# Substitutions in a nanobody directed at the KH domain of ribosomal protein uS3

The target was the KH type-2 domain of small ribosomal subunit protein uS3 from Syntrophobacter fumaroxidans, and the binder was a nanobody (VHH).

Target sequence: IRDYIKARLYHAGIAKVEIERAANKVKIRIFTARPGIVIGKKGAEIETLRRDLERKFKREILIDIQEVR

Starting nanobody: EVQLVESGGGVVQPGGSLRLSCAASGFSLDDGVWEWVRQAPGKGPEWVSSILLGGYILLYADSVKGRFTISRDNSKNTLYLQMNSLRPEDTALYYCARGDEDNPYEPSGYSEYSSQGTLVTVSS

This is the structural model for those sequences.
Amino acid sequence: IRDYIKARLYHAGIAKVEIERAANKVKIRIFTARPGIVIGKKGAEIETLRRDLERKFKREILIDIQEVR
Amino acid sequence: EVQLVESGGGVVQPGGSLRLSCAASGFSLDDGVWEWVRQAPGKGPEWVSSILLGGYILLYADSVKGRFTISRDNSKNTLYLQMNSLRPEDTALYYCARGDEDNPYEPSGYSEYSSQGTLVTVSS
Repeated sequence: IRDYIKARLYHAGIAKVEIERAANKVKIRIFTARPGIVIGKKGAEIETLRRDLERKFKREILIDIQEVR
Repeated sequence: EVQLVESGGGVVQPGGSLRLSCAASGFSLDDGVWEWVRQAPGKGPEWVSSILLGGYILLYADSVKGRFTISRDNSKNTLYLQMNSLRPEDTALYYCARGDEDNPYEPSGYSEYSSQGTLVTVSS
């Protein structure tokens, strides 16, 4: 899963990916210097990723993006 | 008419915690981007955190990572900012606003969709 996210977002310069699993939720924390590229215009890129992960995990996905300077 | 009213500011010692609230009326927080922005004395606005896509996507500035948590309560149409491990450099006027959907990691500048601000002072 971590490798999938890193491969999907390689072009955005992902520094770190943390995954926390609880009950019916999966929280994915993404550390990036380029949050705009990760999010995409009007959130389109990150929404596509979130929905793809929902299909893979069959669980609610929350994405937490941390800007790294 | 859009109205945002914030609360929860005050004076706190370093290492302390505060929770800011921003109640919305005249519109729903379900749609769009919503942000917390702060402005320290003598400085320009600094984006702090954003929430989008109905609360599924949360964004945080490097300066507050790991210390601040943005959240939303749809039943109360209210945006929150939980601030922990506060430092003197967090001293600023904090306000909530509608964010820019194309650039949700910087202040939007939309004055019609922003609150007045609540002062947070972190001082020993």

The target site comprised a strand running from I61 to E67, neighbouring strand residues K27 and F31, a helical surface bearing P35, G36, I39, I46, E47 and R50, and adjoining loops. Numbering is sequential along each chain and follows no antibody scheme. All structures and binding effects described here were predicted by computation, and none was measured.

## V33A, Y56R and G109P

The first candidate combined V33A, Y56R and G109P, and the modelled interface deteriorated sharply. Binder Y56 had rested against target R50 and E60, whereas binder V33 and G109 had no persistent target contact. The variant could not be placed reliably, so the damage could not be traced to any one substitution.

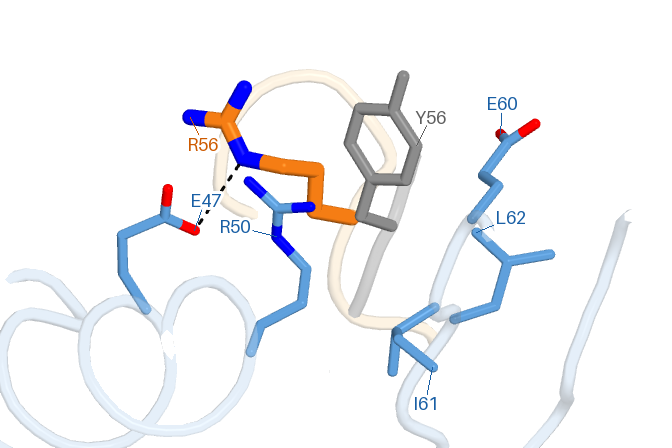
Y56R is shown near target R50 and E60, with the old side chain gray, the new one orange and target residues blue. In every panel, a dashed line is a polar contact in that particular model; only those that persist from model to model count as bonds in the text.

## E101G and Y105K

Together, E101G and Y105K were predicted to destabilize the complex greatly. Binder E101 had formed a backbone hydrogen bond with target K42, and binder Y105 had covered target P35 and G36. No dependable binding arrangement emerged. Glycine may have loosened the loop, or lysine may have suited that nonpolar patch poorly.

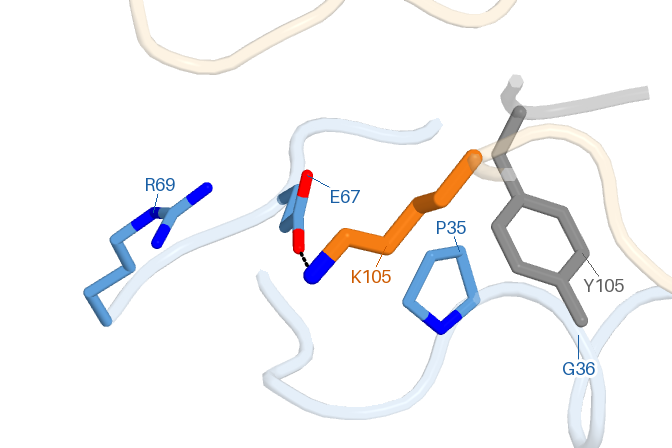
Y105K is shown with target P35, G36, E67 and R69.

## G55H, I57L and P104T

The modelled interface deteriorated severely with G55H, I57L and P104T. In the starting binder, G55 grazed target L62, I57 lay against target I46 and I63, and P104 met target I39. Altered loop shape or hydrophobic fit could have been responsible, but the variant's position was too uncertain to tell.

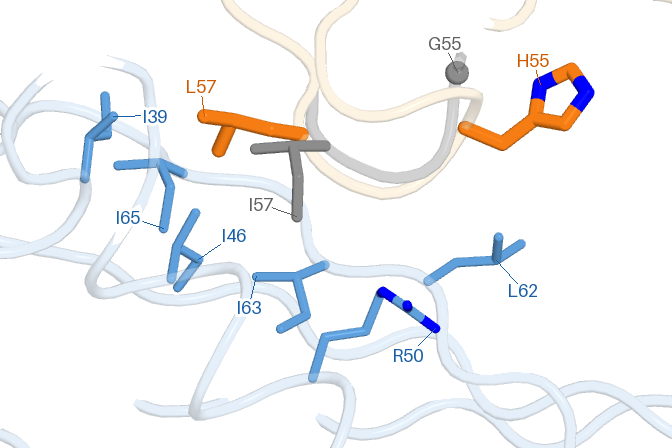
I57L and G55H are shown among target I46, R50, L62 and I63.

## D102E and Y105E

Pairing D102E with Y105E was predicted to destabilize the complex strongly. Binder D102 had touched target K41, and binder Y105 had covered target P35 and G36. Placing a carboxylate on that nonpolar patch was plausibly costly, although no reliable structure was available to support this.

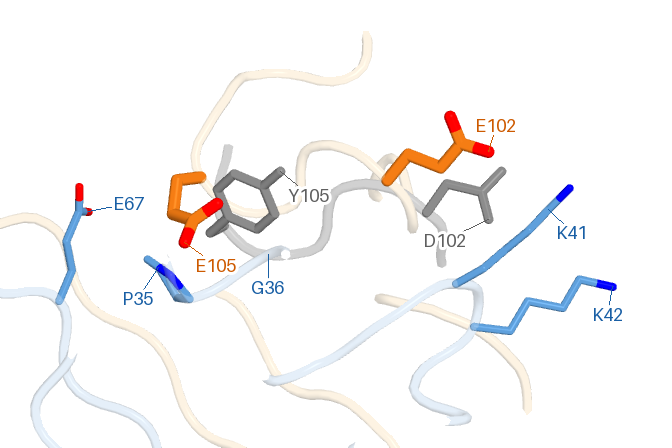
Y105E and D102E are shown with target P35, G36, K41 and K42.

## I57V

With I57V alone, the modelled interface improved over the starting design. Valine, a β-branched residue one carbon smaller than isoleucine, kept the contact with target I46 and gave up that with target I63. The contacts did not explain the gain. This candidate became the best design so far.

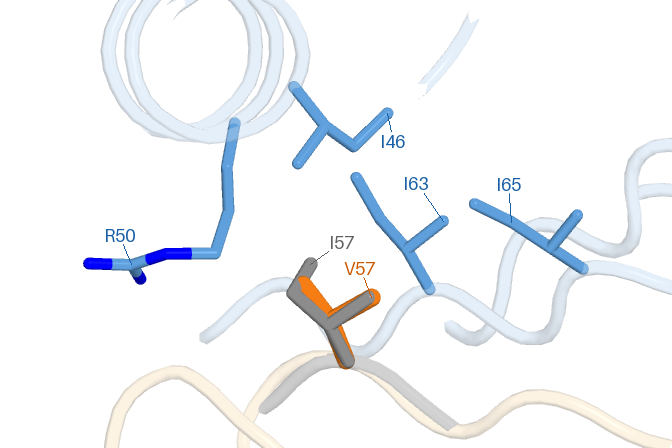
I57V is shown beside target I46, R50, I63 and I65.

## Y56R

Added to that design, Y56R left the modelled interface about as good as before. Arginine lost tyrosine's hydrogen bond to target E60 and brought its positive charge near target R50, but backbone bonding to target I63 persisted. The substitution was not kept. Its tolerance here suggested that V33A or G109P had contributed to the first candidate's decline.

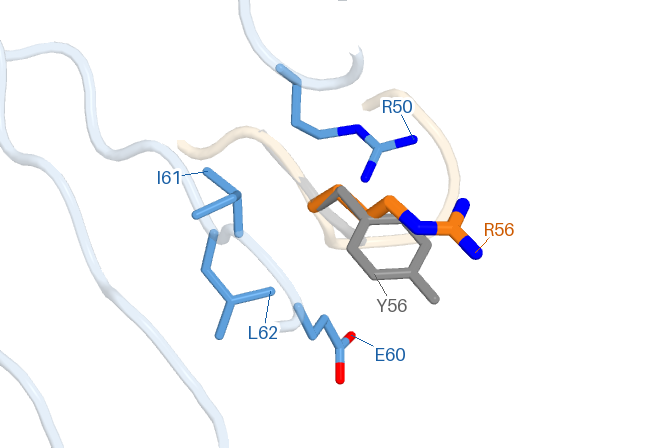
Y56R is shown against target R50, E60, I61 and L62.

## Y105W

Y105W made little difference to predicted stability. The larger ring still covered target P35 and G36 and also reached I39, yet this added contact brought no clear advantage, and tyrosine stayed.

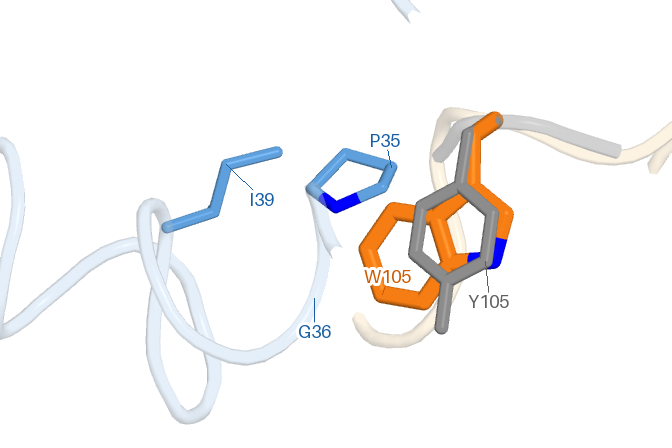
Y105W is shown with target P35, G36 and I39.

## Y56K and Y105W

The combination of Y56K and Y105W was predicted neither to stabilize nor to destabilize the complex. Lysine replaced the hydrogen bond to target E60 with a salt bridge but lost contact with target L62, while tryptophan again reached target I39. Charge pairing may merely have offset lost packing. Neither substitution was retained.

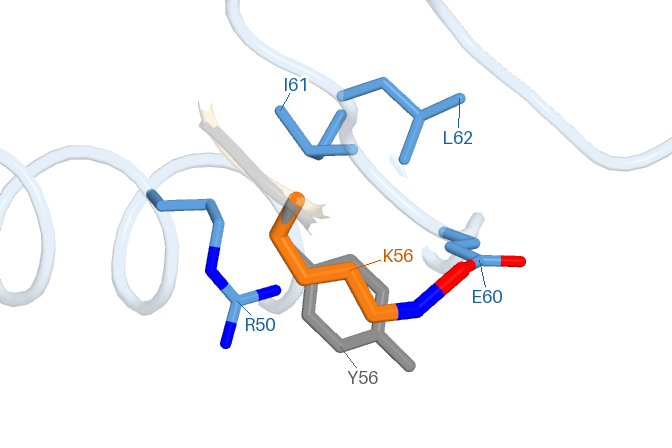
Y56K is shown near target R50, E60 and L62.

## G55R

On its own, G55R caused the modelled interface to deteriorate drastically. Glycine had only brushed target L62, and the arginine variant had no trustworthy placement. The position probably required either a very small residue or a backbone conformation that glycine adopts easily, which would also fit the earlier result involving G55H.

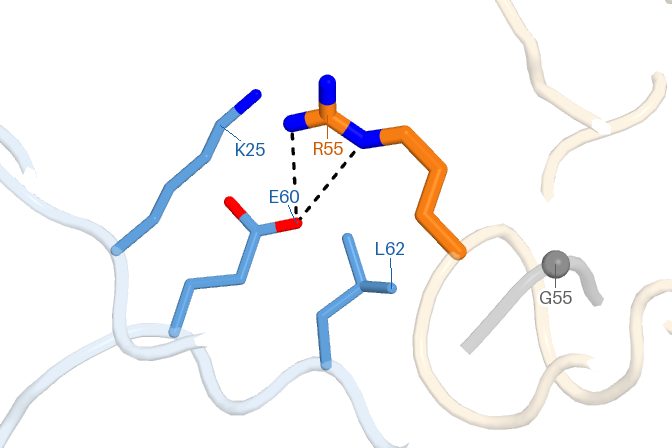
G55R is shown with target K25, E60 and L62.

## L58R and L59Y

Predicted stability was essentially unchanged by L58R and L59Y. Binder R58 preserved backbone bonding to target I63 and I65 and formed a salt bridge with target D64, although it approached the like-charged target K27. Binder Y59 reached beyond target I39 to P35, I65 and E67, while binder Y105 lost contact with target P35. Gains and costs may have cancelled, and the pair was set aside.

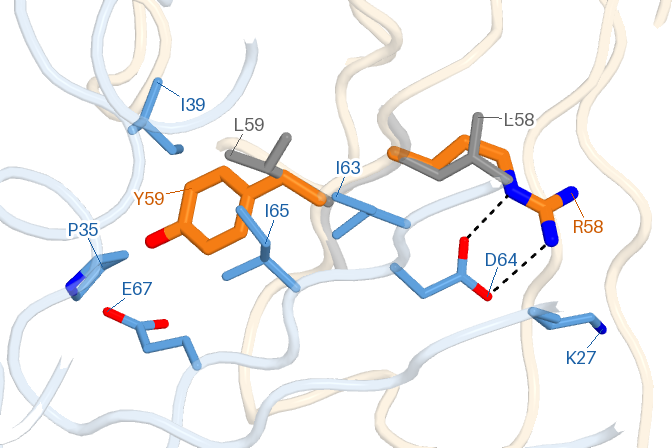
L58R and L59Y are shown among target K27, P35, I39, D64 and I65.

## Y56N, L58K and D102Y

A candidate carrying Y56N, L58K and D102Y was predicted to destabilize the complex severely. Binder Y56 and L58 had paired with the target strand through their backbones, and binder D102 had touched target K41. Without a credible model of the new complex, the cause remained unresolved.

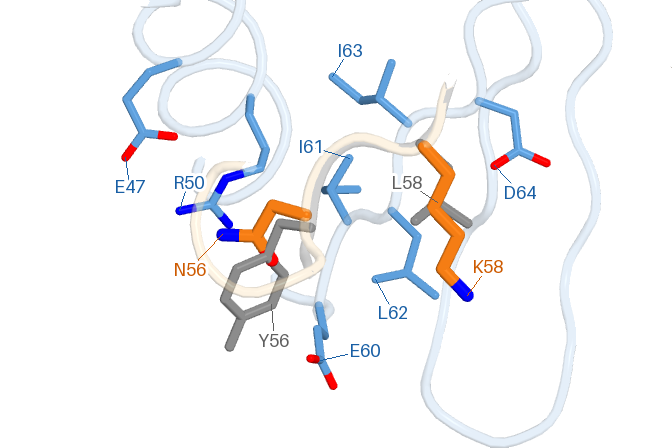
Y56N and L58K are shown near target R50, E60, I63 and D64, with the variant laid onto the earlier design's pose.

## L52M, G54S and V57I

The modelled interface improved when L52M, G54S and V57I were made together. Binder M52 settled against target I39, which leucine had scarcely reached, and the restored I57 regained target I63. Binder S54 made no lasting contact. Elsewhere, binder Y60 and A61 gained backbone hydrogen bonds to target Q66. No substitution could be credited separately, and all were carried into the best design so far.

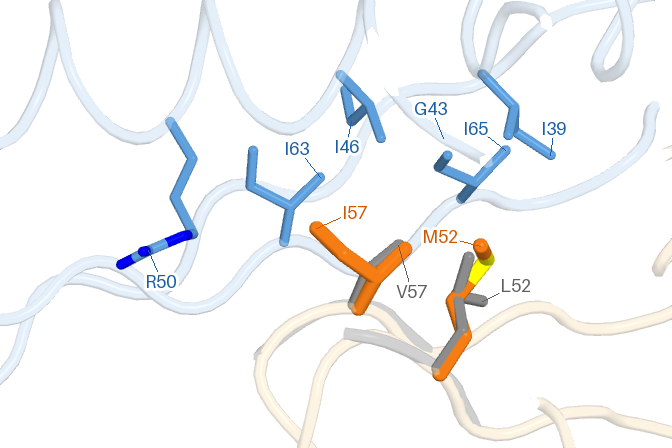
V57I and L52M are shown with target I39, I46, I63 and I65.

## L53K and L58R

L53K with L58R was predicted to stabilize the complex, and both were carried forward. Binder R58 again formed a salt bridge with target D64 despite the nearby target K27. Binder K53 gave up leucine's contact with target E47, which now hydrogen-bonded to binder S54. Binder L59 shifted from target I39 to I65, and binder M52 also left I39. Since L58R had brought no gain alongside L59Y, the salt bridge alone was not established as the cause.

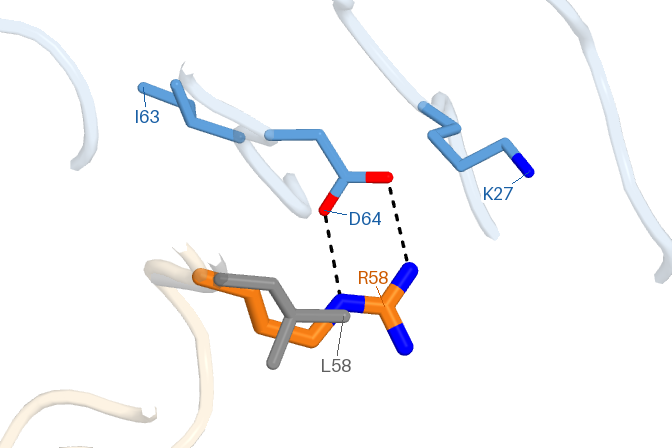
L58R is shown beside target K27, I63 and D64.

## Y105L

The modelled interface held steady with Y105L. Leucine kept contact with target P35 but lost G36 and I39, while binder L59 returned to target I39, perhaps compensating. An aromatic ring thus seemed dispensable at binder position 105, although the substitution was not adopted.

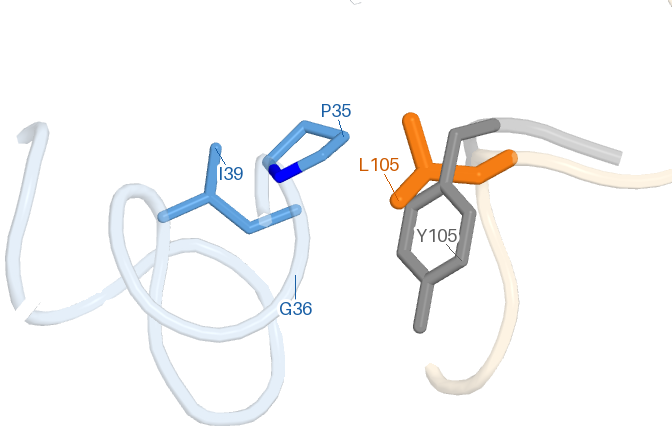
Y105L is shown near target P35, G36 and I39.

## Y56L and E112D

Little changed in predicted stability with Y56L and E112D. Leucine reproduced tyrosine's contacts with target R50, E60 and L62, and binder residue 112 had no persistent target contact in either form. Binder R58 gained target L62, while binder S54 lost its hydrogen bond to target E47. The pair was not kept.

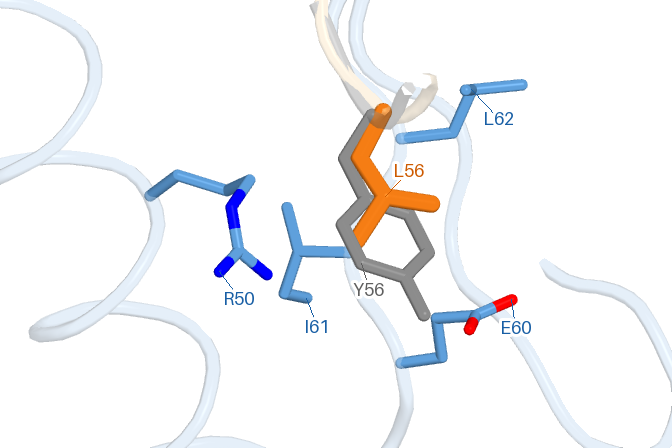
Y56L is shown against target R50, E60 and L62.

## S54G and Y56F

With S54G and Y56F, the modelled interface neither improved nor deteriorated appreciably. Glycine removed the hydrogen bond to target E47, and phenylalanine preserved tyrosine's contacts. Neither hydroxyl group appeared essential, and the best design so far stood.

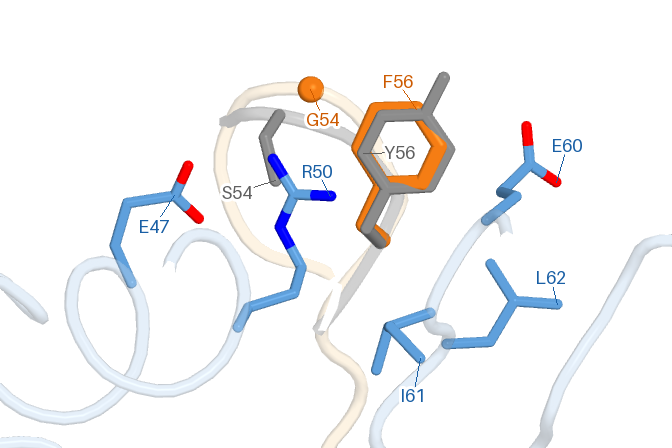
Y56F and S54G are shown with target E47, R50, E60 and L62.

## I57V and D102N

I57V and D102N together had a roughly neutral predicted effect and were not retained. Valine held target I46 but lost E47 and R50. Asparagine only skimmed target K41 and K42, whereas aspartate had rested on K42. Valine's earlier advantage may have depended on its neighbours, or D102N may have masked it.

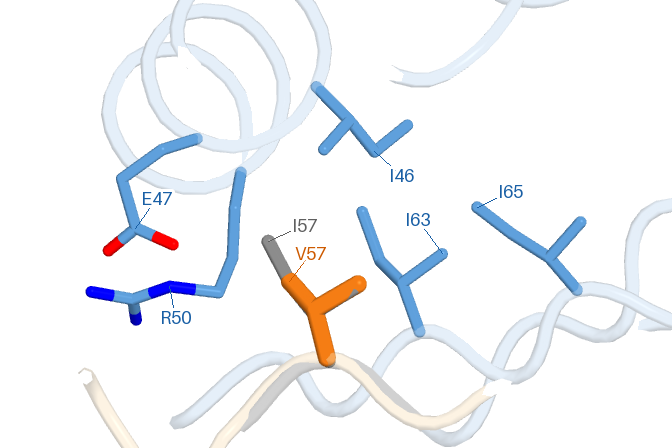
I57V is shown among target I46, E47, R50 and I63.

## The resulting design: L52M, L53K, G54S and L58R

Best design overall: EVQLVESGGGVVQPGGSLRLSCAASGFSLDDGVWEWVRQAPGKGPEWVSSIMKSGYIRLYADSVKGRFTISRDNSKNTLYLQMNSLRPEDTALYYCARGDEDNPYEPSGYSEYSSQGTLVTVSS

This nanobody differed from the start by L52M, L53K, G54S and L58R, position 57 having returned to isoleucine. Its modelled interface was greatly improved, although the structure was predicted with only moderate confidence.

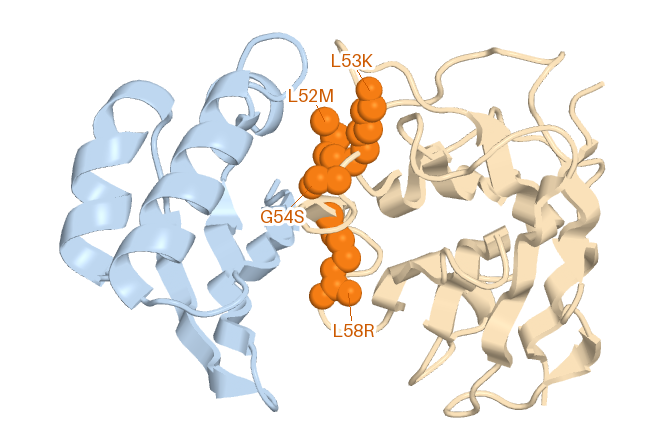
The whole complex is shown with the target pale blue, the binder pale orange and the side chains that differ from the start as orange spheres.

## What the predictions favored

The predictions favored a binder whose residues 56, 58 and 60 paired through their backbones with target I63, I65 and E67. Binder A61, D62 and K65 extended the interface over target Q66 to R69 and F31. Reliance on the backbone may explain why binder position 56 accepted aromatic, aliphatic and long basic side chains.

Beside this pairing, the preferred binder residues were isoleucine or valine at 57 against target I46, arginine at 58 opposite target D64 (in company with binder K53), and leucine or tyrosine at 59. At binder position 105, tyrosine, tryptophan or leucine suited the nonpolar surface around target P35, with binder P104 covering target I39.

The clearest thing to avoid was a bulky replacement for binder G55. Charged residues at binder position 105 also appeared risky, although they were tested only alongside other substitutions. Added contacts, even salt bridges, did not reliably raise predicted stability.